# A helical minibinder against phosphoribosyl-AMP cyclohydrolase

The starting design is a 71-residue minibinder that lays its first and third helices across the strands and loops of a bacterial phosphoribosyl-AMP cyclohydrolase. All structures and outcomes here are computed predictions, and real binding may differ.

Target sequence: MSTELSPEISALLKDPSALIPAIAQDIHSGEVLMLAYVNAQSLAATLATGRATYWSRSRNELWEKGATSGHTQLVHSIALDCDGDALLFKVEQTGAACHTGDRTCFHRNIEIAR

Starting design: MGGGVVEILLAFAKKMAKAKNDKEAKKIFKEFAAAFGVDIDDDDDDNFDDEEQAEMMAIIAKAIQKKAEKS

Modelled complex:
Amino acid sequence: MSTELSPEISALLKDPSALIPAIAQDIHSGEVLMLAYVNAQSLAATLATGRATYWSRSRNELWEKGATSGHTQLVHSIALDCDGDALLFKVEQTGAACHTGDRTCFHRNIEIAR
Amino acid sequence: MGGGVVEILLAFAKKMAKAKNDKEAKKIFKEFAAAFGVDIDDDDDDNFDDEEQAEMMAIIAKAIQKKAEKS
């Protein structure tokens, strides 16, 4: 792994070796999109790429949200809670990306035309 | 407003992060969902995918937001 978490950020964490819950919140609507977990490696990847990357406990590997679908989460900011053991990702999930032909937005538009 | 829903979810997530195994985490997850009226399919499926869990969390978050708005 070539990406490492900076010492300054690592020092802010309550336990840099532990899994940290991370909430993805849409920056425009304020909706909570998901909750997942990160470790130091996935947080470092998120900071390096700007795209939300989590840690899969079941697969024991990094998990970039939307890597397969193309509906990635662009991270605008990351906030750490006051205890240093939870993260809030302010992300932009583009509505246009959900129009790649396989999600609910597409179905609603078609139904009106009937 | 987002502070209330986010705070509730973070408190729950910290409890799940302390779970000893996936079975305990799934139990905590189901109890939390039920408290907000979300029925999680609890068939003993070994494939408790992290992405599926994260998406179910969005459903629970929406239920919490609706309850908070009525309070």

On helix 1, Leu9, Leu10 and Ala13 cover a hydrophobic patch formed by target Pro21, Ile23, Val32, Leu35 and Ala86, while Lys14 pairs with target Asp81 and Asp85. On helix 3, Asp50 hydrogen-bonds to the target loop from Ser56 to Ser58, and Glu51 meets target Trp63 and Lys65. Binder Ala54, Met57, Ala58 and Ala61 follow the target segment from Val32 to Leu35.

Each variant carries mutations in the binder and is compared with the working design, the best so far. Its mutations are carried forward only if it improves on that design.

## The hydrophobic patch and the serine loop

With phenylalanine in place of Leu10, alanine in place of Glu51 and arginine in place of Gln53, predicted binding is essentially unchanged. The ring adds contacts with target Pro21 and Leu87, while Ala51 gives up the salt bridge to target Lys65, so gain and loss may cancel.

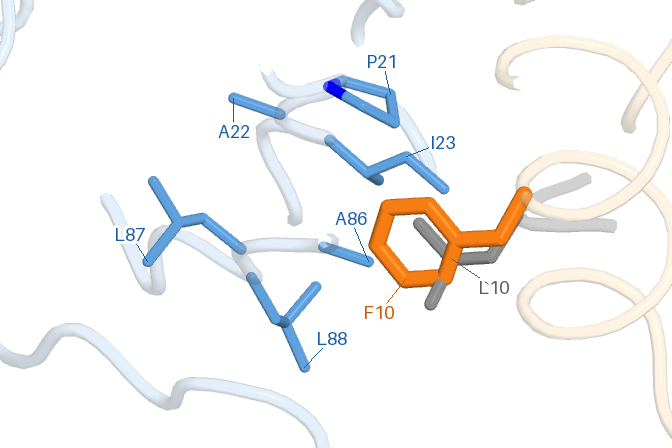
Phenylalanine in place of Leu10 near target Pro21, Ile23 and Leu87, with the old side chain gray, the new one orange and target residues blue. Dashes in these pictures mark polar contacts in a single prediction; the text follows the consensus of the predictions, so the two can differ.

Serine in place of Gln53 and aspartate in place of Glu55 leave the modelled interaction about as strong. Asp55 forms a salt bridge with target Lys65, while position 53 loses only glancing contacts.

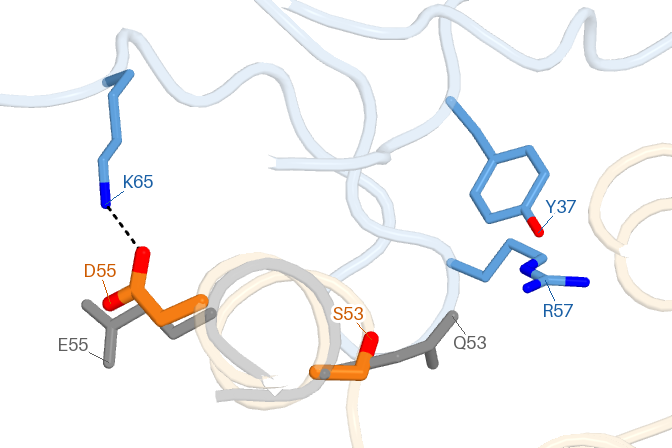
Aspartate in place of Glu55 and serine in place of Gln53, with target Tyr37, Arg57 and Lys65.

Threonine in place of Ala17, with lysine in place of Asp50, is predicted to impair binding. The binder can no longer be placed reliably. Aspartate accepted hydrogen bonds from the target's serine loop, a role lysine cannot fill, and the arginines there may also repel it.

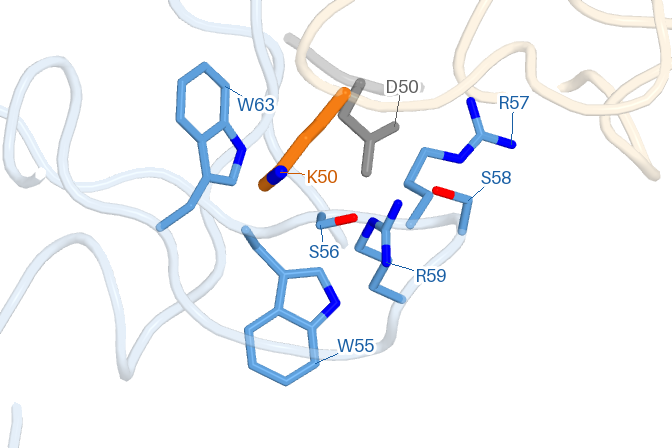
Lysine in place of Asp50, with target Ser56, Arg57, Ser58 and Arg59.

Given alanine in place of Asp50 and aspartate in place of Ala61, the modelled interface deteriorates sharply. The binder's placement is again uncertain. Losing the loop hydrogen bonds could be responsible, as could setting a charge against hydrophobic target Val32.

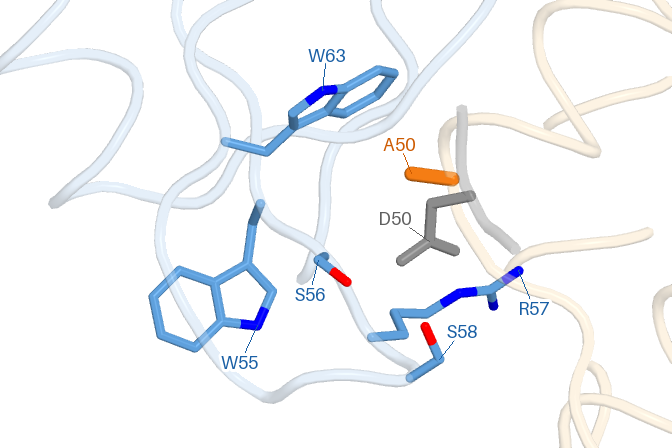
Alanine in place of Asp50, overlaid on the earlier design's pose, with target Ser56, Arg57 and Ser58.

Phenylalanine in place of Leu10, paired with glutamate in place of Gln53, is predicted to boost binding. The ring keeps leucine's contacts with target Ile23 and Ala86 and extends to Pro21 and Leu87. Glu53 has no lasting partner, so fuller coverage of the patch is the likelier cause, though neither mutation is tested alone. Both enter the working design.

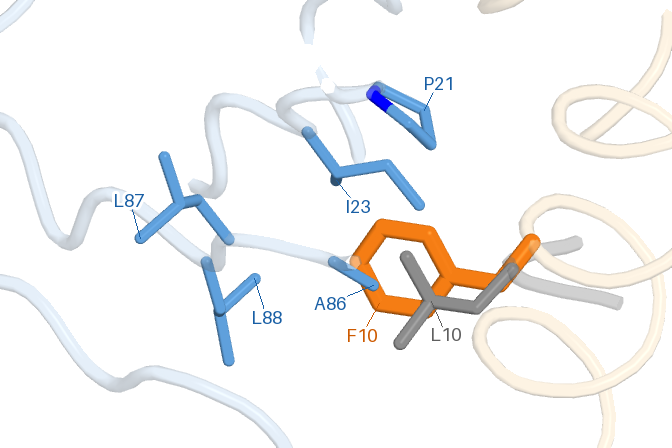
Phenylalanine in place of Leu10, with target Pro21, Ile23, Ala86 and Leu87.

## The amino terminus and the central contacts

Asparagine in place of Gly2 and aspartate in place of Gly3 make little difference to predicted binding. Neither of these loop positions engages the target steadily, before or after.

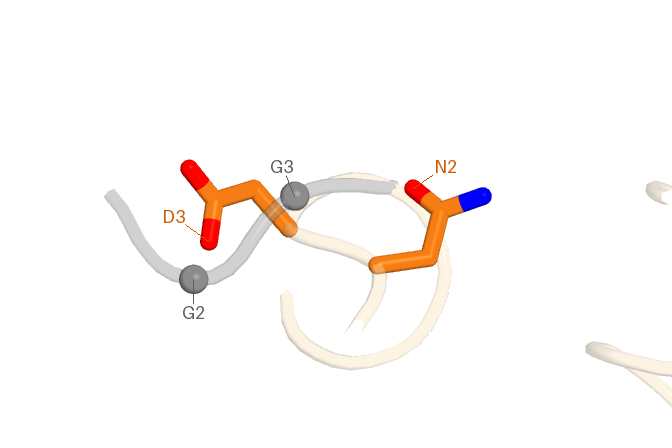
Asparagine in place of Gly2 and aspartate in place of Gly3, with the old binder overlaid on the new pose and no target residue near enough to draw.

With aspartate in place of Ala25, tryptophan in place of Asp50 and isoleucine in place of Ala63, the modelled interaction gets weaker. Trp50 reaches target Tyr37 and Asp25 pairs with target Arg57, but the hydrogen bond to target Ser58 disappears. So does a backbone hydrogen bond between binder Ala54 and target Leu35, suggesting that the bulky ring disturbs the seating of helix 3.

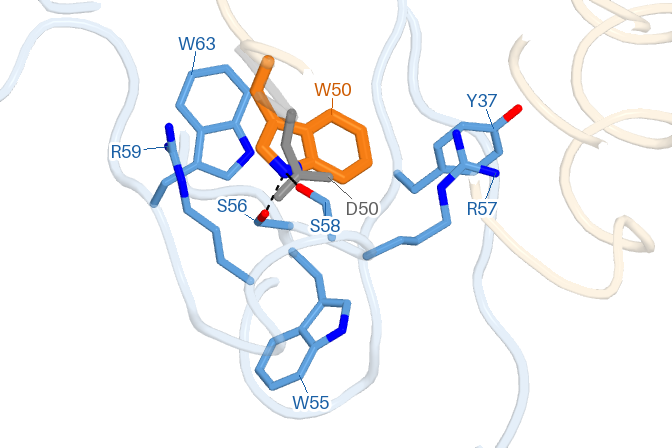
Tryptophan in place of Asp50, with target Tyr37, Ser56, Ser58 and Trp63.

Aspartate in place of Gly3 and lysine in place of Phe10 are predicted to diminish binding. Lysine forms a salt bridge with target Asp81 but leaves Pro21, Ile23 and Leu87, and binder Leu9 also loses target Ile23. In this setting, the ion pair apparently does not repay the lost packing.

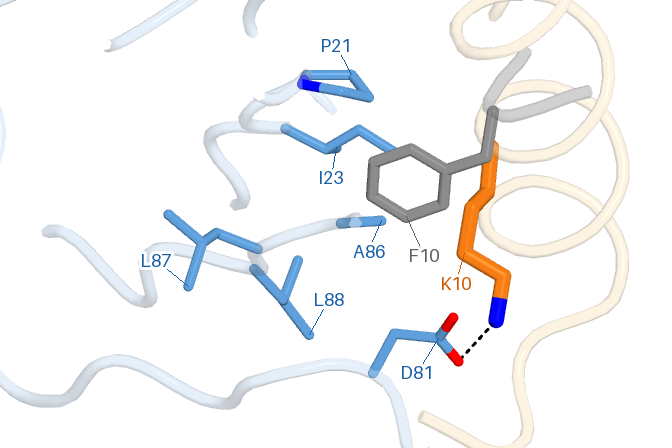
Lysine in place of Phe10, with target Ile23, Asp81 and Ala86.

The next variant has valine in place of Phe10, threonine in place of Ala13 and arginine in place of Lys66, and its modelled interface deteriorates. Valine falls short of target Pro21 and Leu87, while position 13 loses its packing and backbone hydrogen bond with target Tyr37. Either could matter; Arg66 has no steady partner.

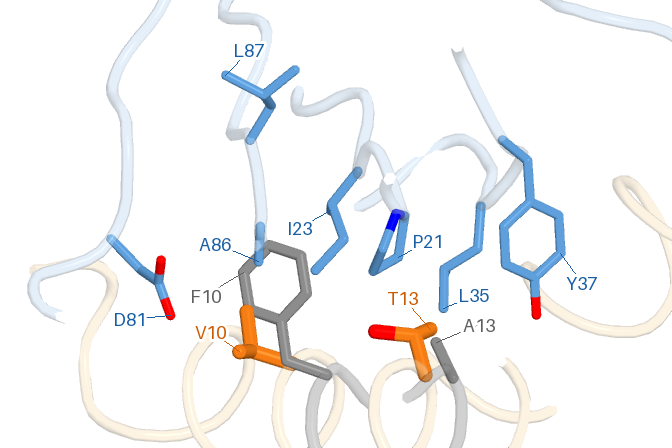
Valine in place of Phe10 and threonine in place of Ala13, with target Pro21, Ile23, Leu35 and Tyr37.

Lysine in place of Ala54, together with methionine in place of Lys66, is predicted to impair binding. The alanine fitted closely against target Met34 and Leu35, whereas lysine brings a positive charge near target Lys65. The binder shifts, and its Glu51 loses target Trp63 and Lys65, plausibly through crowding and repulsion.

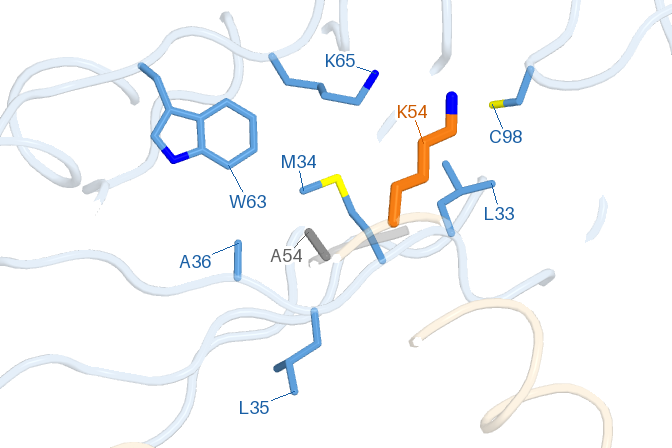
Lysine in place of Ala54, with target Met34, Leu35, Trp63 and Lys65.

Isoleucine in place of both Phe10 and Ala13, with glycine in place of Ala63, weakens the modelled interaction. Ile10 retains only target Ile23. Ile13 adds target Ala36, but binder Ala54 loses its backbone hydrogen bond and binder Glu55 its salt bridge to target Lys65. Hydrophobic character alone seems insufficient without a matching shape.

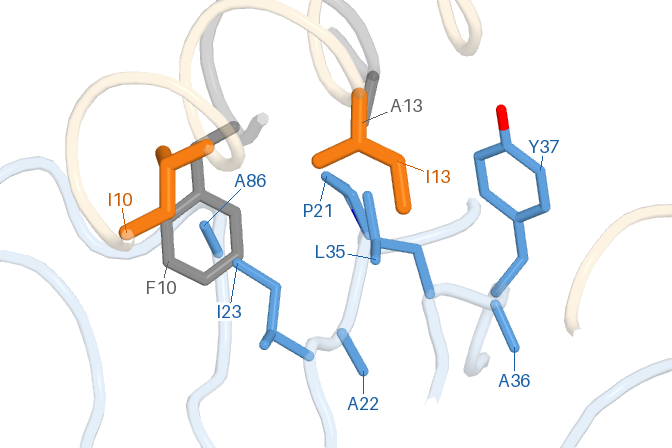
Isoleucine in place of Ala13 and Phe10, with target Pro21, Ile23, Leu35 and Ala36.

Histidine in place of Asp50 and leucine in place of Met57 are predicted to diminish binding. Leu57 still rests against target Leu35. His50, like tryptophan before it, hydrogen-bonds to target Ser56 but not Ser58, and helix 3 loses both its backbone bond to target Leu35 and its salt bridges to Lys65. A compact carboxylate appears to suit the loop better than a ring.

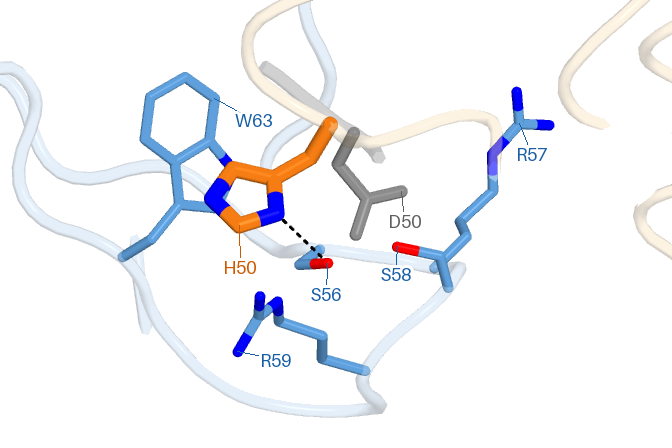
Histidine in place of Asp50, with target Ser56, Ser58, Arg59 and Trp63.

When lysine in place of Phe10 accompanies asparagine in place of Asp22, the modelled interface deteriorates. Asn22 only grazes the target, and Lys10 again trades hydrophobic contacts for target Asp81. The same result with a different companion mutation points to the lysine.

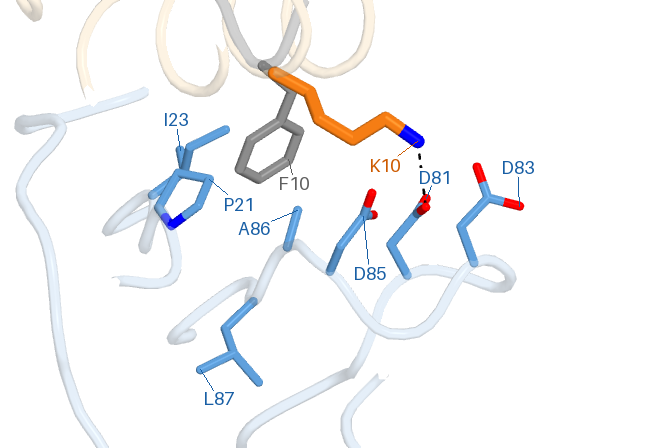
Lysine in place of Phe10, with target Ile23, Asp81, Asp83 and Asp85.

## The helix faces around target Leu35 and Lys65

With isoleucine in place of Leu9, valine in place of Ala17 and proline in place of Asp41, the modelled interaction gets stronger. Ile9 adds target Leu35 to Ile23 and Val32, and Val17 adds target Pro21 to Tyr37. Elsewhere, the backbone of binder Ala19 gains a hydrogen bond to target Arg57, while those to target Tyr37 and Ser58 lapse. Better packing along helix 1 may explain the gain, although Pro41 could help indirectly by stiffening its loop. All three mutations are kept.

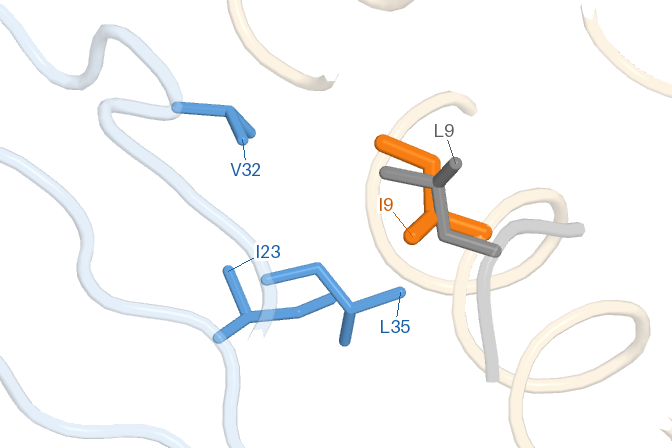
Isoleucine in place of Leu9, with target Ile23, Val32 and Leu35.

Leucine in place of Glu51 and isoleucine in place of Ala61 are predicted to impair binding severely. Position 51 loses target Trp63, its salt bridge to Lys65 and its hydrogen bond to Ser69. The larger Ile61 reaches target Leu35, and the binder moves. Lost polar anchoring and added bulk are both plausible causes.

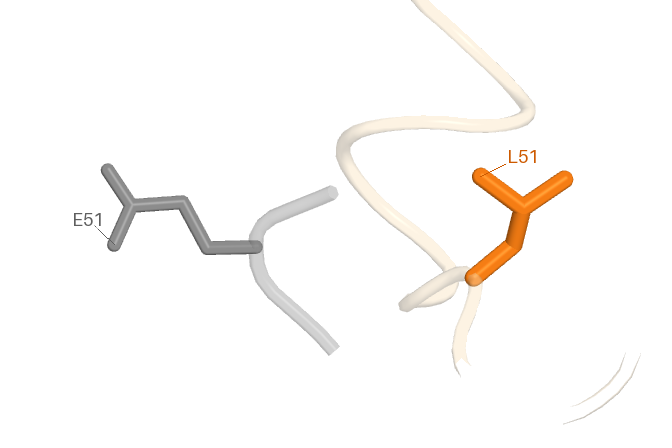
Leucine in place of Glu51, with the old binder overlaid on the new pose and no target residue near enough to draw.

Alanine in place of Glu55 and proline in place of Ala58 give a weaker modelled interaction. Ala55 cannot keep the salt bridge to target Lys65. Pro58 still touches target Leu33, but lacks the amide hydrogen that a helix uses and may strain helix 3.

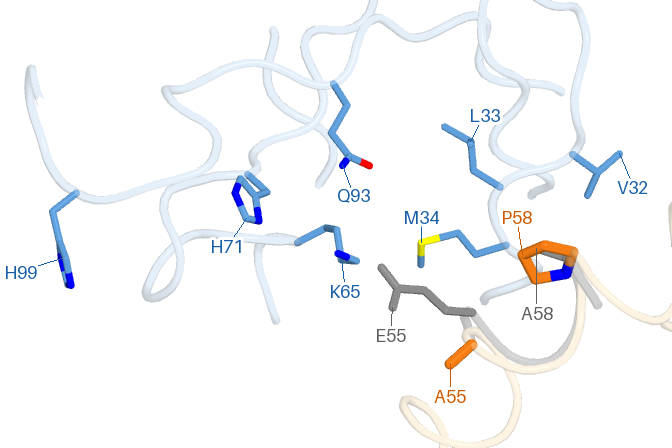
Alanine in place of Glu55 and proline in place of Ala58, with target Leu33, Met34 and Lys65.

With tryptophan in place of Met16 and methionine in place of Ala68, the modelled interface improves. The indole spreads over target Leu35, Ala36 and Tyr37, with Ala36 a new contact, although position 16 loses its backbone hydrogen bond to target Arg57. Met68 has no steady partner, making the broad ring the more probable contributor. Both join the working design.

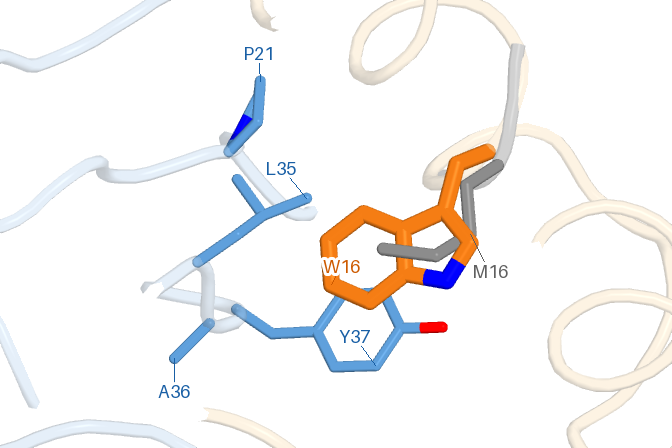
Tryptophan in place of Met16, with target Leu35, Ala36 and Tyr37.

## The patch and its rim

Asparagine in place of Gly2, combined with lysine in place of Phe10, leaves predicted binding about level. Lys10 gives up target Ile23, Leu87 and Leu88, but Asn2 hydrogen-bonds to the backbone of target Gly30, and binder Lys14, Trp16 and Val17 gain contacts. These additions, or the remodelled helix 1, may cushion a mutation that earlier appeared costly.

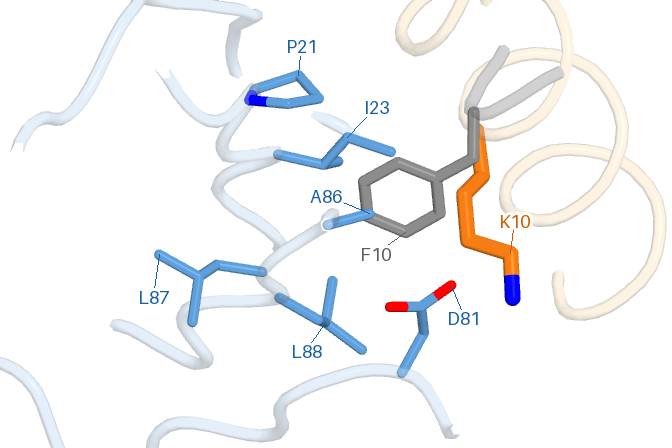
Lysine in place of Phe10, with target Ile23, Asp81, Leu87 and Leu88.

Asparagine in place of Gly2 and arginine in place of Ala25 are predicted to diminish binding. Here Asn2 finds no steady partner, and Arg25 merely brushes target Tyr37. Repulsion from target Arg57 is possible, but the contacts offer no clear explanation.

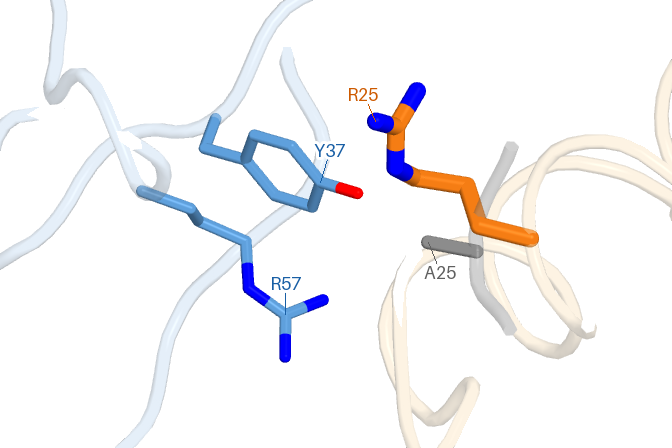
Arginine in place of Ala25, with target Tyr37 and Arg57.

## The interface as a whole

The best design carries Ile9, Phe10, Trp16, Val17, Pro41, Glu53 and Met68. Its interface is modelled with confidence and is predicted to be greatly improved over the start.

Final design: MGGGVVEIIFAFAKKWVKAKNDKEAKKIFKEFAAAFGVDIPDDDDDNFDDEEEAEMMAIIAKAIQKKMEKS

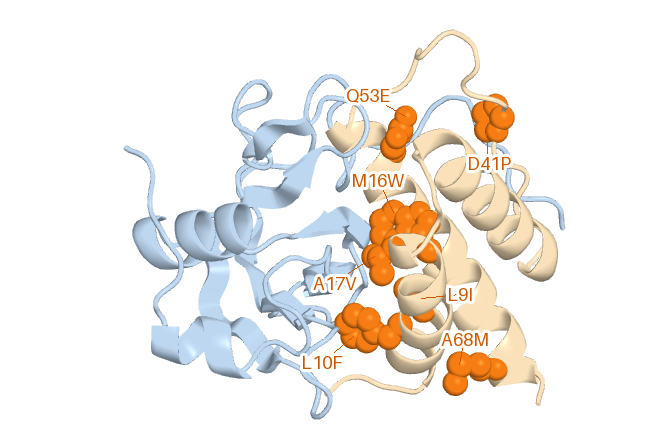
The whole final complex, with the target pale blue, the binder pale orange and side chains that differ from the start as orange spheres.

On helix 1, the predictions favor a well-filled hydrophobic face: branched side chains at 9 and 17, alanine at 13, and aromatic rings at 10, against target Ile23 and Ala86 to Leu88, and at 16, over target Leu35 to Tyr37. Binder Lys14 complements the target's neighboring aspartates. Variants with valine or isoleucine at 10 fare worse, and those with lysine at best break even.

On helix 3, they favor aspartate at 50 for the target's serine loop, acidic side chains at 51 and 55 for target Lys65, and alanines at 54, 58 and 61, where the helix lies close to the target. Because the mutations come in combinations, individual roles remain inferences. The predictions nonetheless argue against replacing Asp50, stripping the acids that face target Lys65, or putting bulk, charge or proline into that row of alanines.